# Varying a nanobody against a YqcC-like protein

The binder in this study covered a largely helical surface of a YqcC-like domain-containing protein from Saccharophagus degradans. Aromatic and aliphatic side chains made up much of that surface, with charged residues and loops among them.

The target sequence was: MDLRANQLLSLLMDLEMHLRSASLWQAQLPSQAALASTQPFCVDTLEFQQWLQFVFIPRLRVLAETGQPLPLLCNVAPMVSDGDVFTGVNARAEIVHTLEQIDALISN

The starting binder was a 115-residue nanobody: QVQLVESGGALVQPGGSLRLSCAASGFKYIILFMRWYRQAPGKEREWVAGMVYFDGATSYEDSVKGRFTISRDDARNTVYLQMNSLKPEDTAVYYCNVKSLSNYWGQGTQVTVSS

The two are predicted to dock like this:
Amino acid sequence: MDLRANQLLSLLMDLEMHLRSASLWQAQLPSQAALASTQPFCVDTLEFQQWLQFVFIPRLRVLAETGQPLPLLCNVAPMVSDGDVFTGVNARAEIVHTLEQIDALISN
Amino acid sequence: QVQLVESGGALVQPGGSLRLSCAASGFKYIILFMRWYRQAPGKEREWVAGMVYFDGATSYEDSVKGRFTISRDDARNTVYLQMNSLKPEDTAVYYCNVKSLSNYWGQGTQVTVSS
Repeated sequence: MDLRANQLLSLLMDLEMHLRSASLWQAQLPSQAALASTQPFCVDTLEFQQWLQFVFIPRLRVLAETGQPLPLLCNVAPMVSDGDVFTGVNARAEIVHTLEQIDALISN
Repeated sequence: QVQLVESGGALVQPGGSLRLSCAASGFKYIILFMRWYRQAPGKEREWVAGMVYFDGATSYEDSVKGRFTISRDDARNTVYLQMNSLKPEDTAVYYCNVKSLSNYWGQGTQVTVSS
């Protein structure tokens, strides 16, 4: 069991809360928009916030809840901090801070 | 500047093997997915295999499961598709796709499986 699991689960909850606060969390599954697509992972239409909601958070949550090893490296925060992603979005700073904490936790 | 360059496409007999390579360069931000697609003449492009970058999880289209393997070499920034037990229906142009901020596509490499 990875000793970081409980801390990671808490950070994933924080990330979800900030995404919801920013109106970046959606109720509809992207797979409905992708049902006419032959592409798994909802790949051609998947925006970064959808990747966070439907890939990043659930996959890390499963790893933490089942005691499986975490990835060796994680460097997601620069997508938001350095890039144009979420420019002008409410709670952007909180999203960046939470992603930095997740990056640091996983990469140690 | 982001570049994806595929190589390794060839003419091969049924039952043969090929390894496709996709050399990736110029990415500034995290890669979300690394994927292979193919397009046969007169057909729509279809997904073949994919990898979630951060944890290495892989998935495959049903018709290639057990025959194709997606992998990567982070030191060379290269994605591979190992194709074994090739069949004539695998004949297509194979495209590398990398999702980061945008979708990036290579120009494709031709695979032909014929006697």

Numbering runs sequentially along each chain, without an antibody numbering scheme. All structures and binding changes described here were computed, and none was measured. Each variant was built from the running best and compared with it.

## I30P

Ile30, in the binder's CDR1, began against the target's Asn75 and Val76. With proline in its place, computed binding went up, and this variant became the running best.

Pro30 lay against the target's Val76, Pro78 and Met79, while binder Tyr29 gave up Pro78 and Met79 and binder Phe33 lost target Phe41. Proline's compact, nonpolar ring probably suited this patch, and its restricted backbone may have steadied the loop.

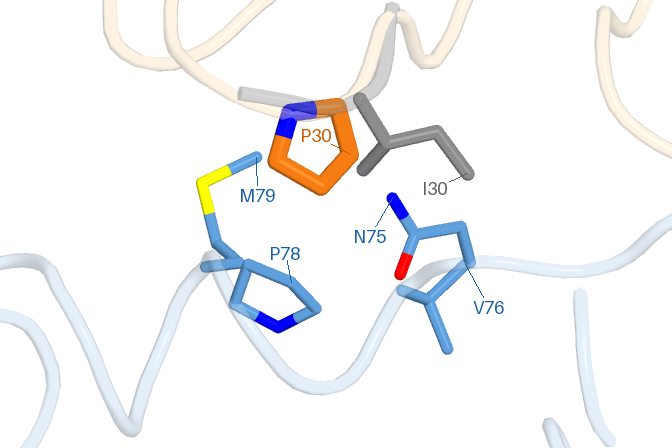
The I30P site is shown with the old side chain in gray, the new one in orange and target residues Asn75, Val76, Pro78 and Met79 in blue. Throughout, dashed lines are the polar contacts of just the one model drawn; the discussion ignores those that don't recur across predictions.

## V52A and L101A

Alanine replaced both Val52 in CDR2, which touched the target's Val55 and Arg59, and Leu101 in CDR3, which touched its Met79. The predicted effect was strongly negative.

The model could not place this variant reliably, leaving no new contacts to interpret. Trimming both side chains may have removed useful nonpolar surface, but their shares of the loss could not be separated.

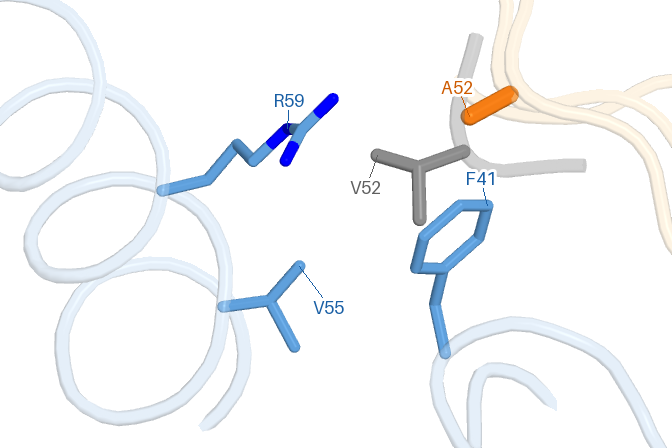
V52A is shown near target residues Phe41, Val55 and Arg59.

## F33Y and S100Y

The binder's Phe33 rested against target Leu46 and Trp51, while its Ser100 only grazed Met79. Changing both to tyrosine was computed to be highly unfavorable.

No dependable binding arrangement emerged. A hydroxyl at position 33 might have been poorly accommodated among nonpolar neighbors, or the much larger ring at position 100 might have crowded the interface.

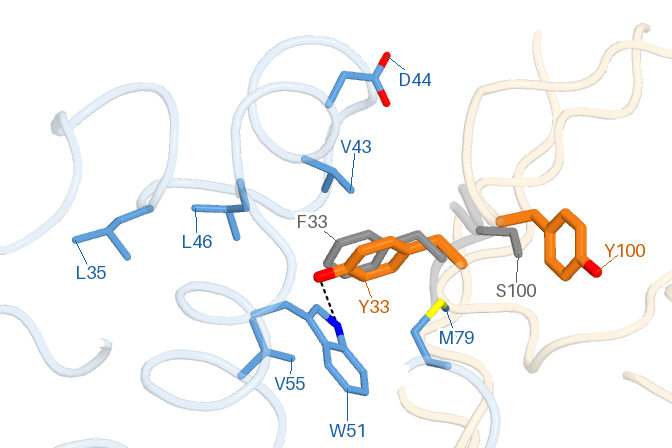
F33Y and S100Y are shown with target residues including Leu46, Trp51 and Met79.

## P30V and V52G

This variant put valine at Pro30, which met the target's Val76, Pro78 and Met79, and glycine at Val52, which met Val55 and Arg59. The modelled interface deteriorated sharply.

The binder shifted on the target. Val30 touched Trp51, Val76 and Met79 and made a backbone hydrogen bond with Asn75, while Gly52 had no lasting contact. Binder Lys28 gained a hydrogen bond to Asn75 and a salt bridge with Asp82, but binder Leu32 and Phe33 lost target Phe48 and Leu46, respectively. The new polar bonds apparently could not compensate for the disturbed packing.

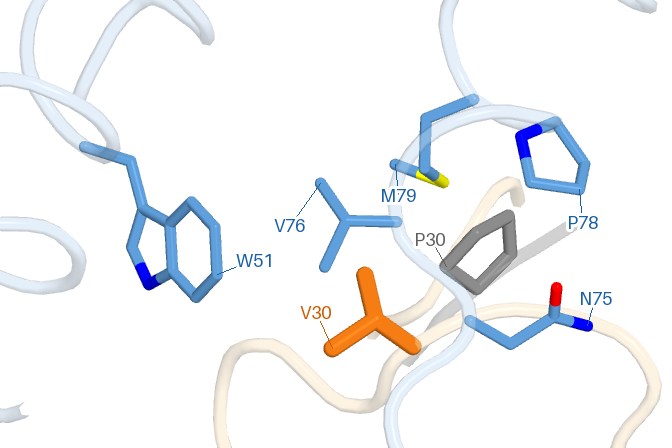
P30V is shown with target residues Trp51, Asn75, Val76, Pro78 and Met79.

## Y29F and K99W

Binder Tyr29, which lay against target Asp82 and Gly83, became phenylalanine. Lys99, in faint contact with target Asp44 and Leu46, became tryptophan. Together the mutations were expected to hurt binding.

Phe29 added the target's Pro78 and Met79 to its neighbors, and Trp99 reached Phe48 and Trp51. Binder Pro30, however, lost Val76 and Pro78. The added contacts may have come at the expense of CDR1's fit, although the pair did not reveal which mutation was responsible.

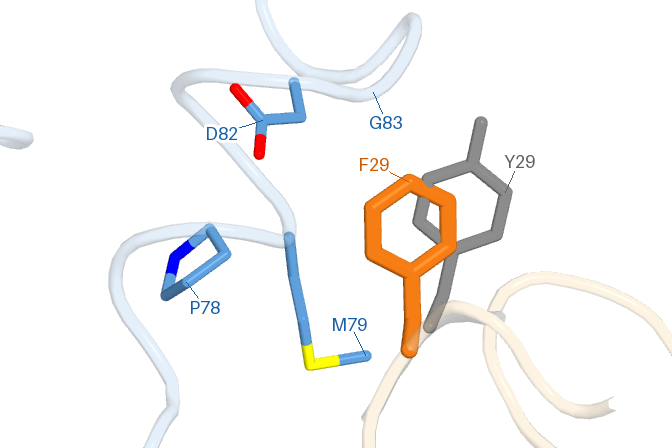
Y29F is shown beside target residues Pro78, Met79, Asp82 and Gly83.

## P30K and L32R

Positively charged residues replaced Pro30, which contacted the target's Val76, Pro78 and Met79, and Leu32, which contacted Phe48, Trp51 and Met79. Computed binding fell steeply.

The variant's position on the target was uncertain. Both original side chains had faced nonpolar groups, so a plausible explanation was the cost of drawing lysine and arginine out of water into such surroundings.

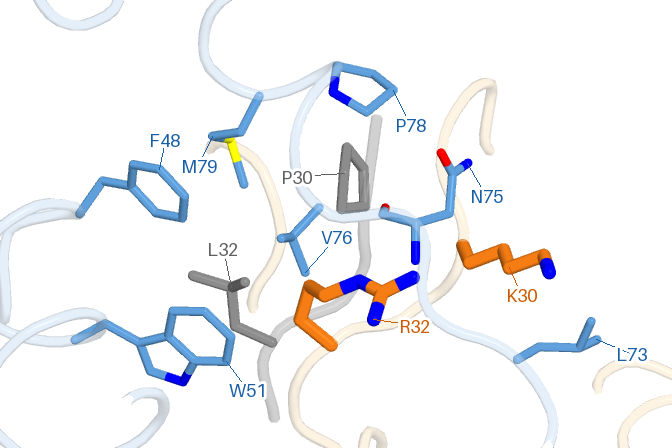
L32R and P30K are laid onto the earlier design's pose, with target residues including Phe48, Trp51, Val76, Pro78 and Met79.

## Y29F and L101E

Phenylalanine again replaced binder Tyr29, next to target Asp82 and Gly83, this time with glutamate replacing Leu101, which touched target Met79. The predicted effect was positive. Both mutations joined I30P in the running best.

Phe29 kept Asp82 and Gly83 and gained Met79, which Glu101 only brushed. The ring may have taken over some of leucine's role in covering the methionine. Neither mutation was tested alone, but the opposite outcomes of the Y29F pairs showed that the accompanying mutation mattered.

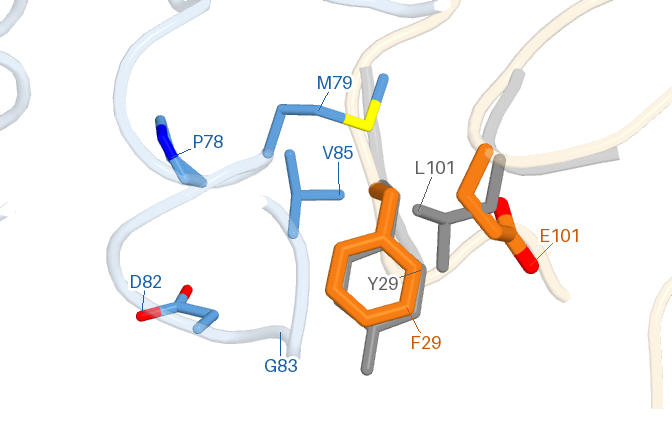
Y29F and L101E are shown with target residues Pro78, Met79, Asp82, Gly83 and Val85.

## F54A

Phe54 in CDR2 sat among the target's Trp51, Phe56, Arg59, Leu60 and Pro71. Cutting it back to alanine was expected to hurt greatly.

No trustworthy placement was found for the binder. Because this mutation came alone, it pointed directly to the importance of the ring, which probably filled a hydrophobic pocket that a methyl group would leave mostly empty.

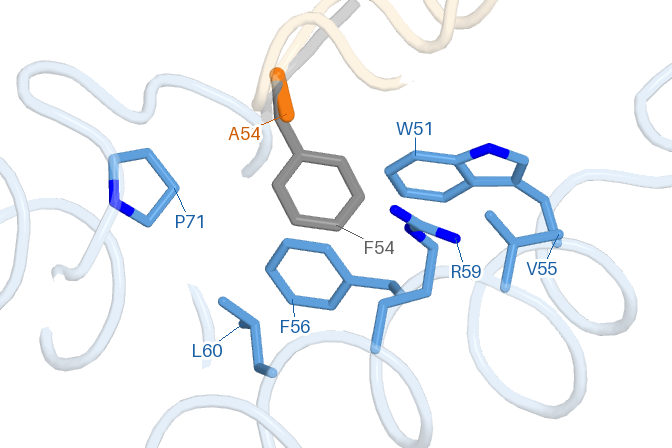
F54A is laid onto the earlier design's pose among target residues Trp51, Val55, Phe56, Arg59, Leu60 and Pro71.

## F54Y

Here tyrosine replaced Phe54, adding a hydroxyl to the ring that contacted target Trp51, Phe56, Arg59, Leu60 and Pro71. The change was computed to be very unfavorable.

Tyr54 kept those neighbors except Arg59, and elsewhere binder Arg35 lost its salt bridge with target Asp44. The pocket seemed to have little room, or no good hydrogen-bonding partner, for the hydroxyl. Even a conservative substitution could thus carry a large predicted cost.

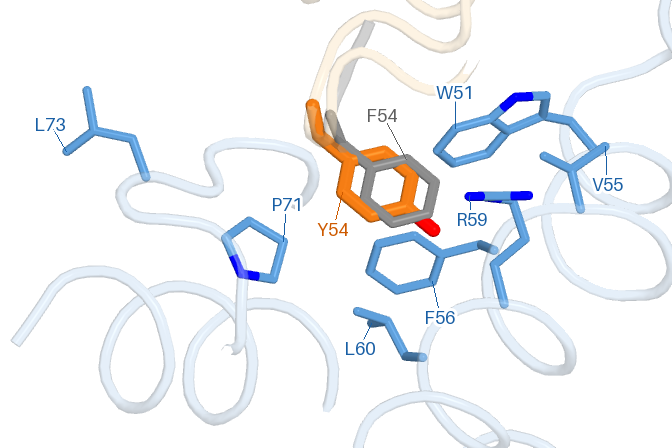
F54Y is shown with target residues including Trp51, Phe56, Arg59, Leu60 and Pro71.

## D55N and S59T

The binder's Asp55 formed a salt bridge with target Arg59, whereas the binder's own Ser59 had no persistent target contact. With asparagine and threonine at these positions, the modelled interface deteriorated severely.

The model did not settle on a credible complex. Asparagine resembles aspartate in shape but lacks its charge, so losing the salt bridge was a likely cause. Threonine's extra methyl group could also have contributed.

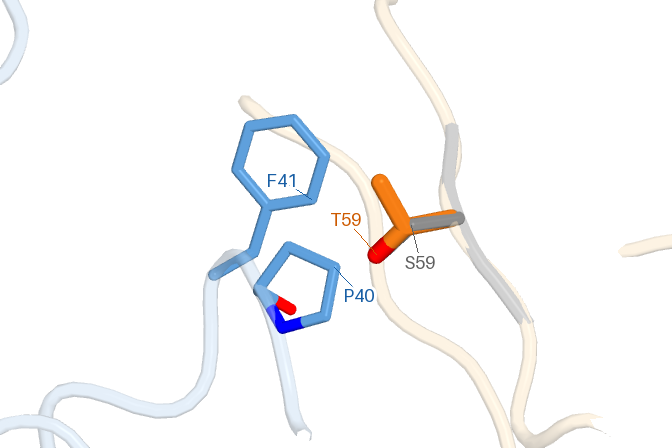
S59T is laid onto the earlier design's pose near target residues Pro40 and Phe41.

## A57S and N103P

Serine replaced Ala57 in CDR2, which lightly touched target Arg59, and proline replaced Asn103 in CDR3, which lightly touched target Asp44. Computed binding went down.

Ser57 gained a hydrogen bond to Arg59 and binder Arg45 reached target Pro40, while Pro103 made no consistent contact. These changes did not readily explain the decline. Proline may have constrained CDR3 awkwardly.

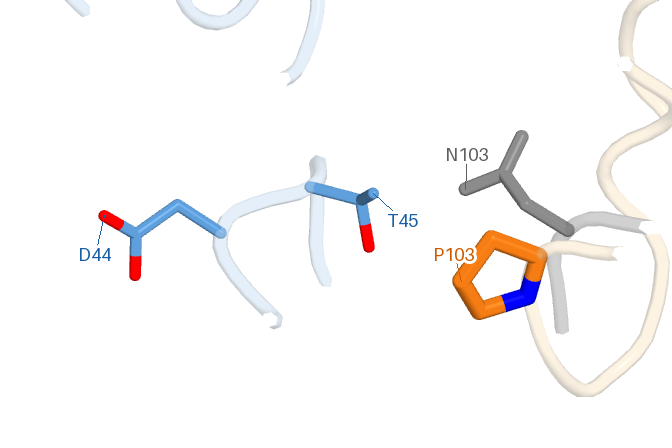
N103P is shown near target residues Asp44 and Thr45.

## L32W and F33M

Neighboring CDR1 residues changed together: Leu32, against the target's Phe48, Trp51 and Met79, became tryptophan, and Phe33, against Trp51 and Val55, became methionine. The predicted effect was large and negative.

The binding arrangement could not be established with confidence. Both replacements were hydrophobic, which suggested that shape also mattered around target Trp51. Tryptophan may have been too bulky, or methionine a poor substitute for a flat ring.

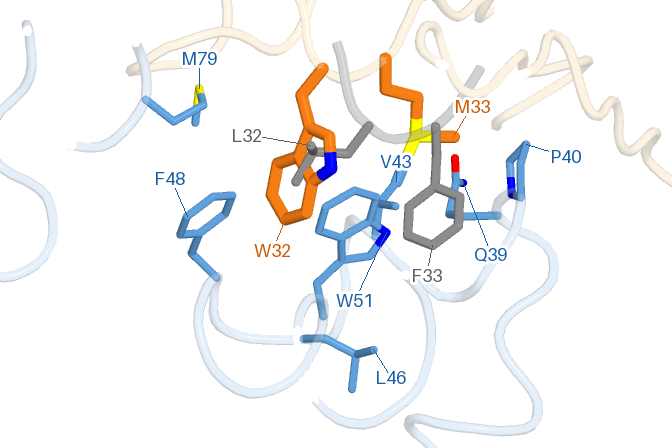
L32W and F33M are shown with target residues including Leu46, Phe48, Trp51 and Met79.

## F29N

Binder Phe29 covered the target's Met79, Asp82 and Gly83. Exchanging it for asparagine sent computed binding far down.

Asn29 made only glancing contact with Pro78 and Met79. The short, polar side chain apparently could not cover the surface that phenylalanine or tyrosine had reached, supporting a role for the aromatic ring.

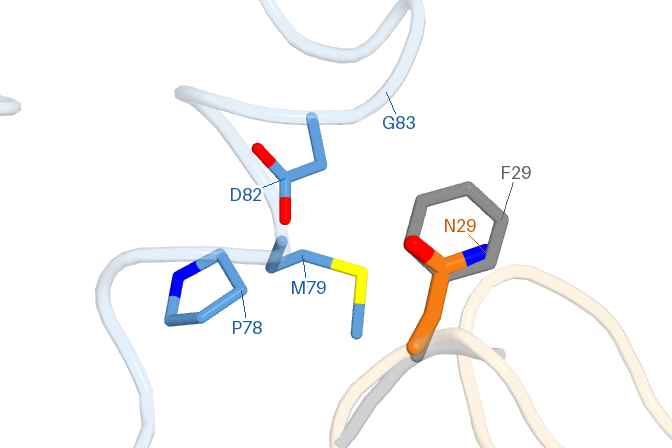
F29N is shown beside target residues Pro78, Met79, Asp82 and Gly83.

## R35F and V52W

Aromatic residues replaced binder Arg35, which formed a salt bridge with target Asp44, and Val52, which touched target Val55 and Arg59. The pair was expected to hurt considerably.

The model gave no reliable complex. Phenylalanine could not reproduce arginine's polar interactions, and tryptophan may have overfilled the space that valine occupied. Either could have accounted for the result.

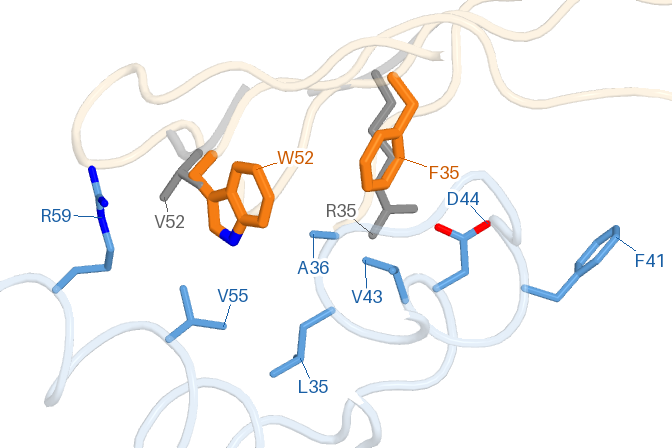
R35F and V52W are shown with target residues including Phe41, Asp44, Val55 and Arg59.

## F29T and V52Y

Phe29, against the target's Met79, Asp82 and Gly83, became threonine, while Val52, against Val55 and Arg59, became tyrosine. This combination was computed to be strongly unfavorable.

Thr29 retained only Met79. Tyr52 kept valine's partners, but binder Phe33 lost target Trp51 and binder Phe54 lost Pro71. The loss of the ring at position 29 echoed F29N, and the larger residue at 52 may have nudged its neighbors out of place.

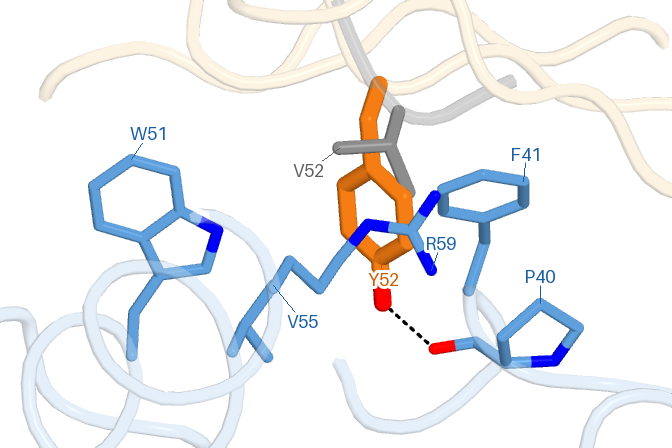
V52Y is shown with target residues Pro40, Phe41, Trp51, Val55 and Arg59.

## F54L and E101L

Leucine replaced both Phe54, in the pocket of target Trp51, Phe56, Arg59, Leu60 and Pro71, and Glu101, which skimmed target Met79. The modelled interface deteriorated markedly.

Leu101 regained fuller contact with Met79, but Leu54 no longer reached Trp51 or Arg59, and binder Pro30 lost target Pro78. Given the other substitutions at position 54, an incompletely filled pocket seemed likely, although reversing L101E may have added to the cost.

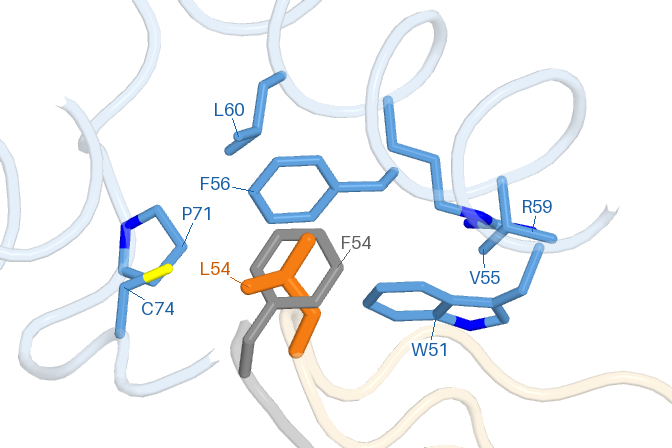
F54L is shown with target residues including Trp51, Phe56, Arg59, Leu60 and Pro71.

## M34L and S59G

Neither Met34 in CDR1 nor Ser59 in CDR2 made sustained contact with the target. When they became leucine and glycine, the modelled interface improved, and both mutations entered the running best.

Leu34 still had no regular target contact, and Gly59 just grazed the target's Gln39 and Phe41. Binder Arg35 exchanged its salt bridge with Asp44 for a hydrogen bond to the backbone of target Val43. In the framework, Tyr37 gained target Asp44 and Trp47 gained Phe41. The benefit was probably indirect, with one or both mutations letting this face of the nanobody settle closer to the target.

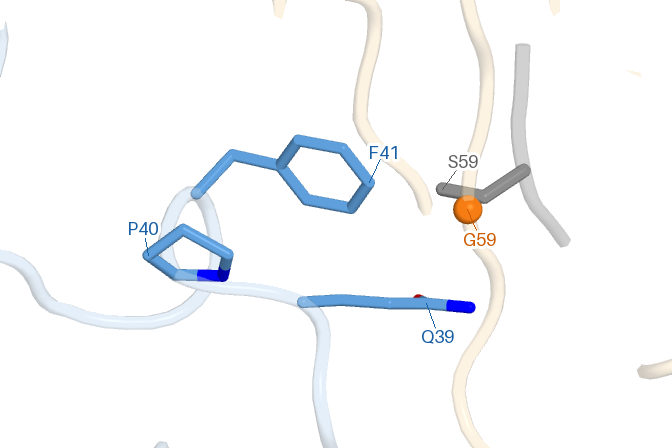
S59G is shown near target residues Gln39, Pro40 and Phe41.

## The resulting design

The best design overall carried Y29F, I30P, M34L, S59G and L101E. Its computed binding was far above that of the starting nanobody, and its interface was predicted with confidence.

Its sequence was: QVQLVESGGALVQPGGSLRLSCAASGFKFPILFLRWYRQAPGKEREWVAGMVYFDGATGYEDSVKGRFTISRDDARNTVYLQMNSLKPEDTAVYYCNVKSESNYWGQGTQVTVSS

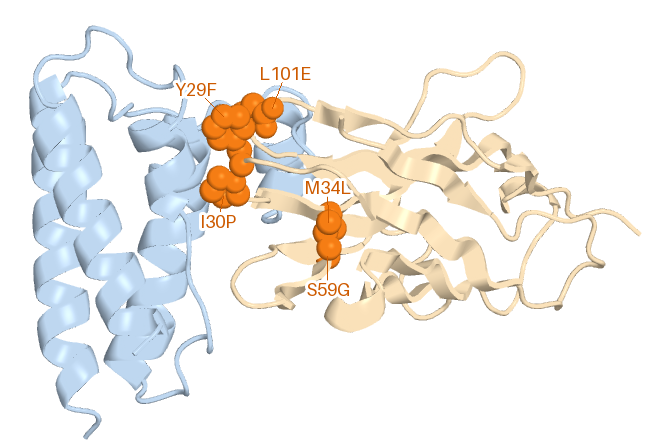
The final complex is shown with the target in pale blue, the binder in pale orange and the side chains that differ from the start as orange spheres.

## What the predictions favored on this target

The predictions favored a closely fitted hydrophobic center. The clearest preference was for phenylalanine at binder position 54, among target Trp51, Phe56, Arg59, Leu60 and Pro71. They also favored an aromatic ring at 29, over target Asp82 and Gly83, and proline at 30, against Val76, Pro78 and Met79. Binder Leu32 and Phe33 shared target Trp51, and Val52 met Phe41, Val55 and Arg59. Every variant altering these last three positions had lower computed binding, though each carried a second mutation.

Around that center, the favored design kept an acidic residue at 55 opposite target Arg59. It also offered polar partners to the target stretch from Gln39 to Asp44: binder Arg35 bonded to the backbone of Phe41 and Val43, while Tyr37, Arg45 and Asn103 engaged Asp44. Binder Trp47 supplied nonpolar contact nearby. Leu34 with Gly59, and Glu101 with Phe29, were supported only as pairs.

The predictions argued against shrinking or hydroxylating Phe54, placing small polar residues at 29, and introducing positive charges together at 30 and 32. They also discouraged combinations that resized Val52 or neutralized Asp55, and new contacts that came at the expense of the existing fit.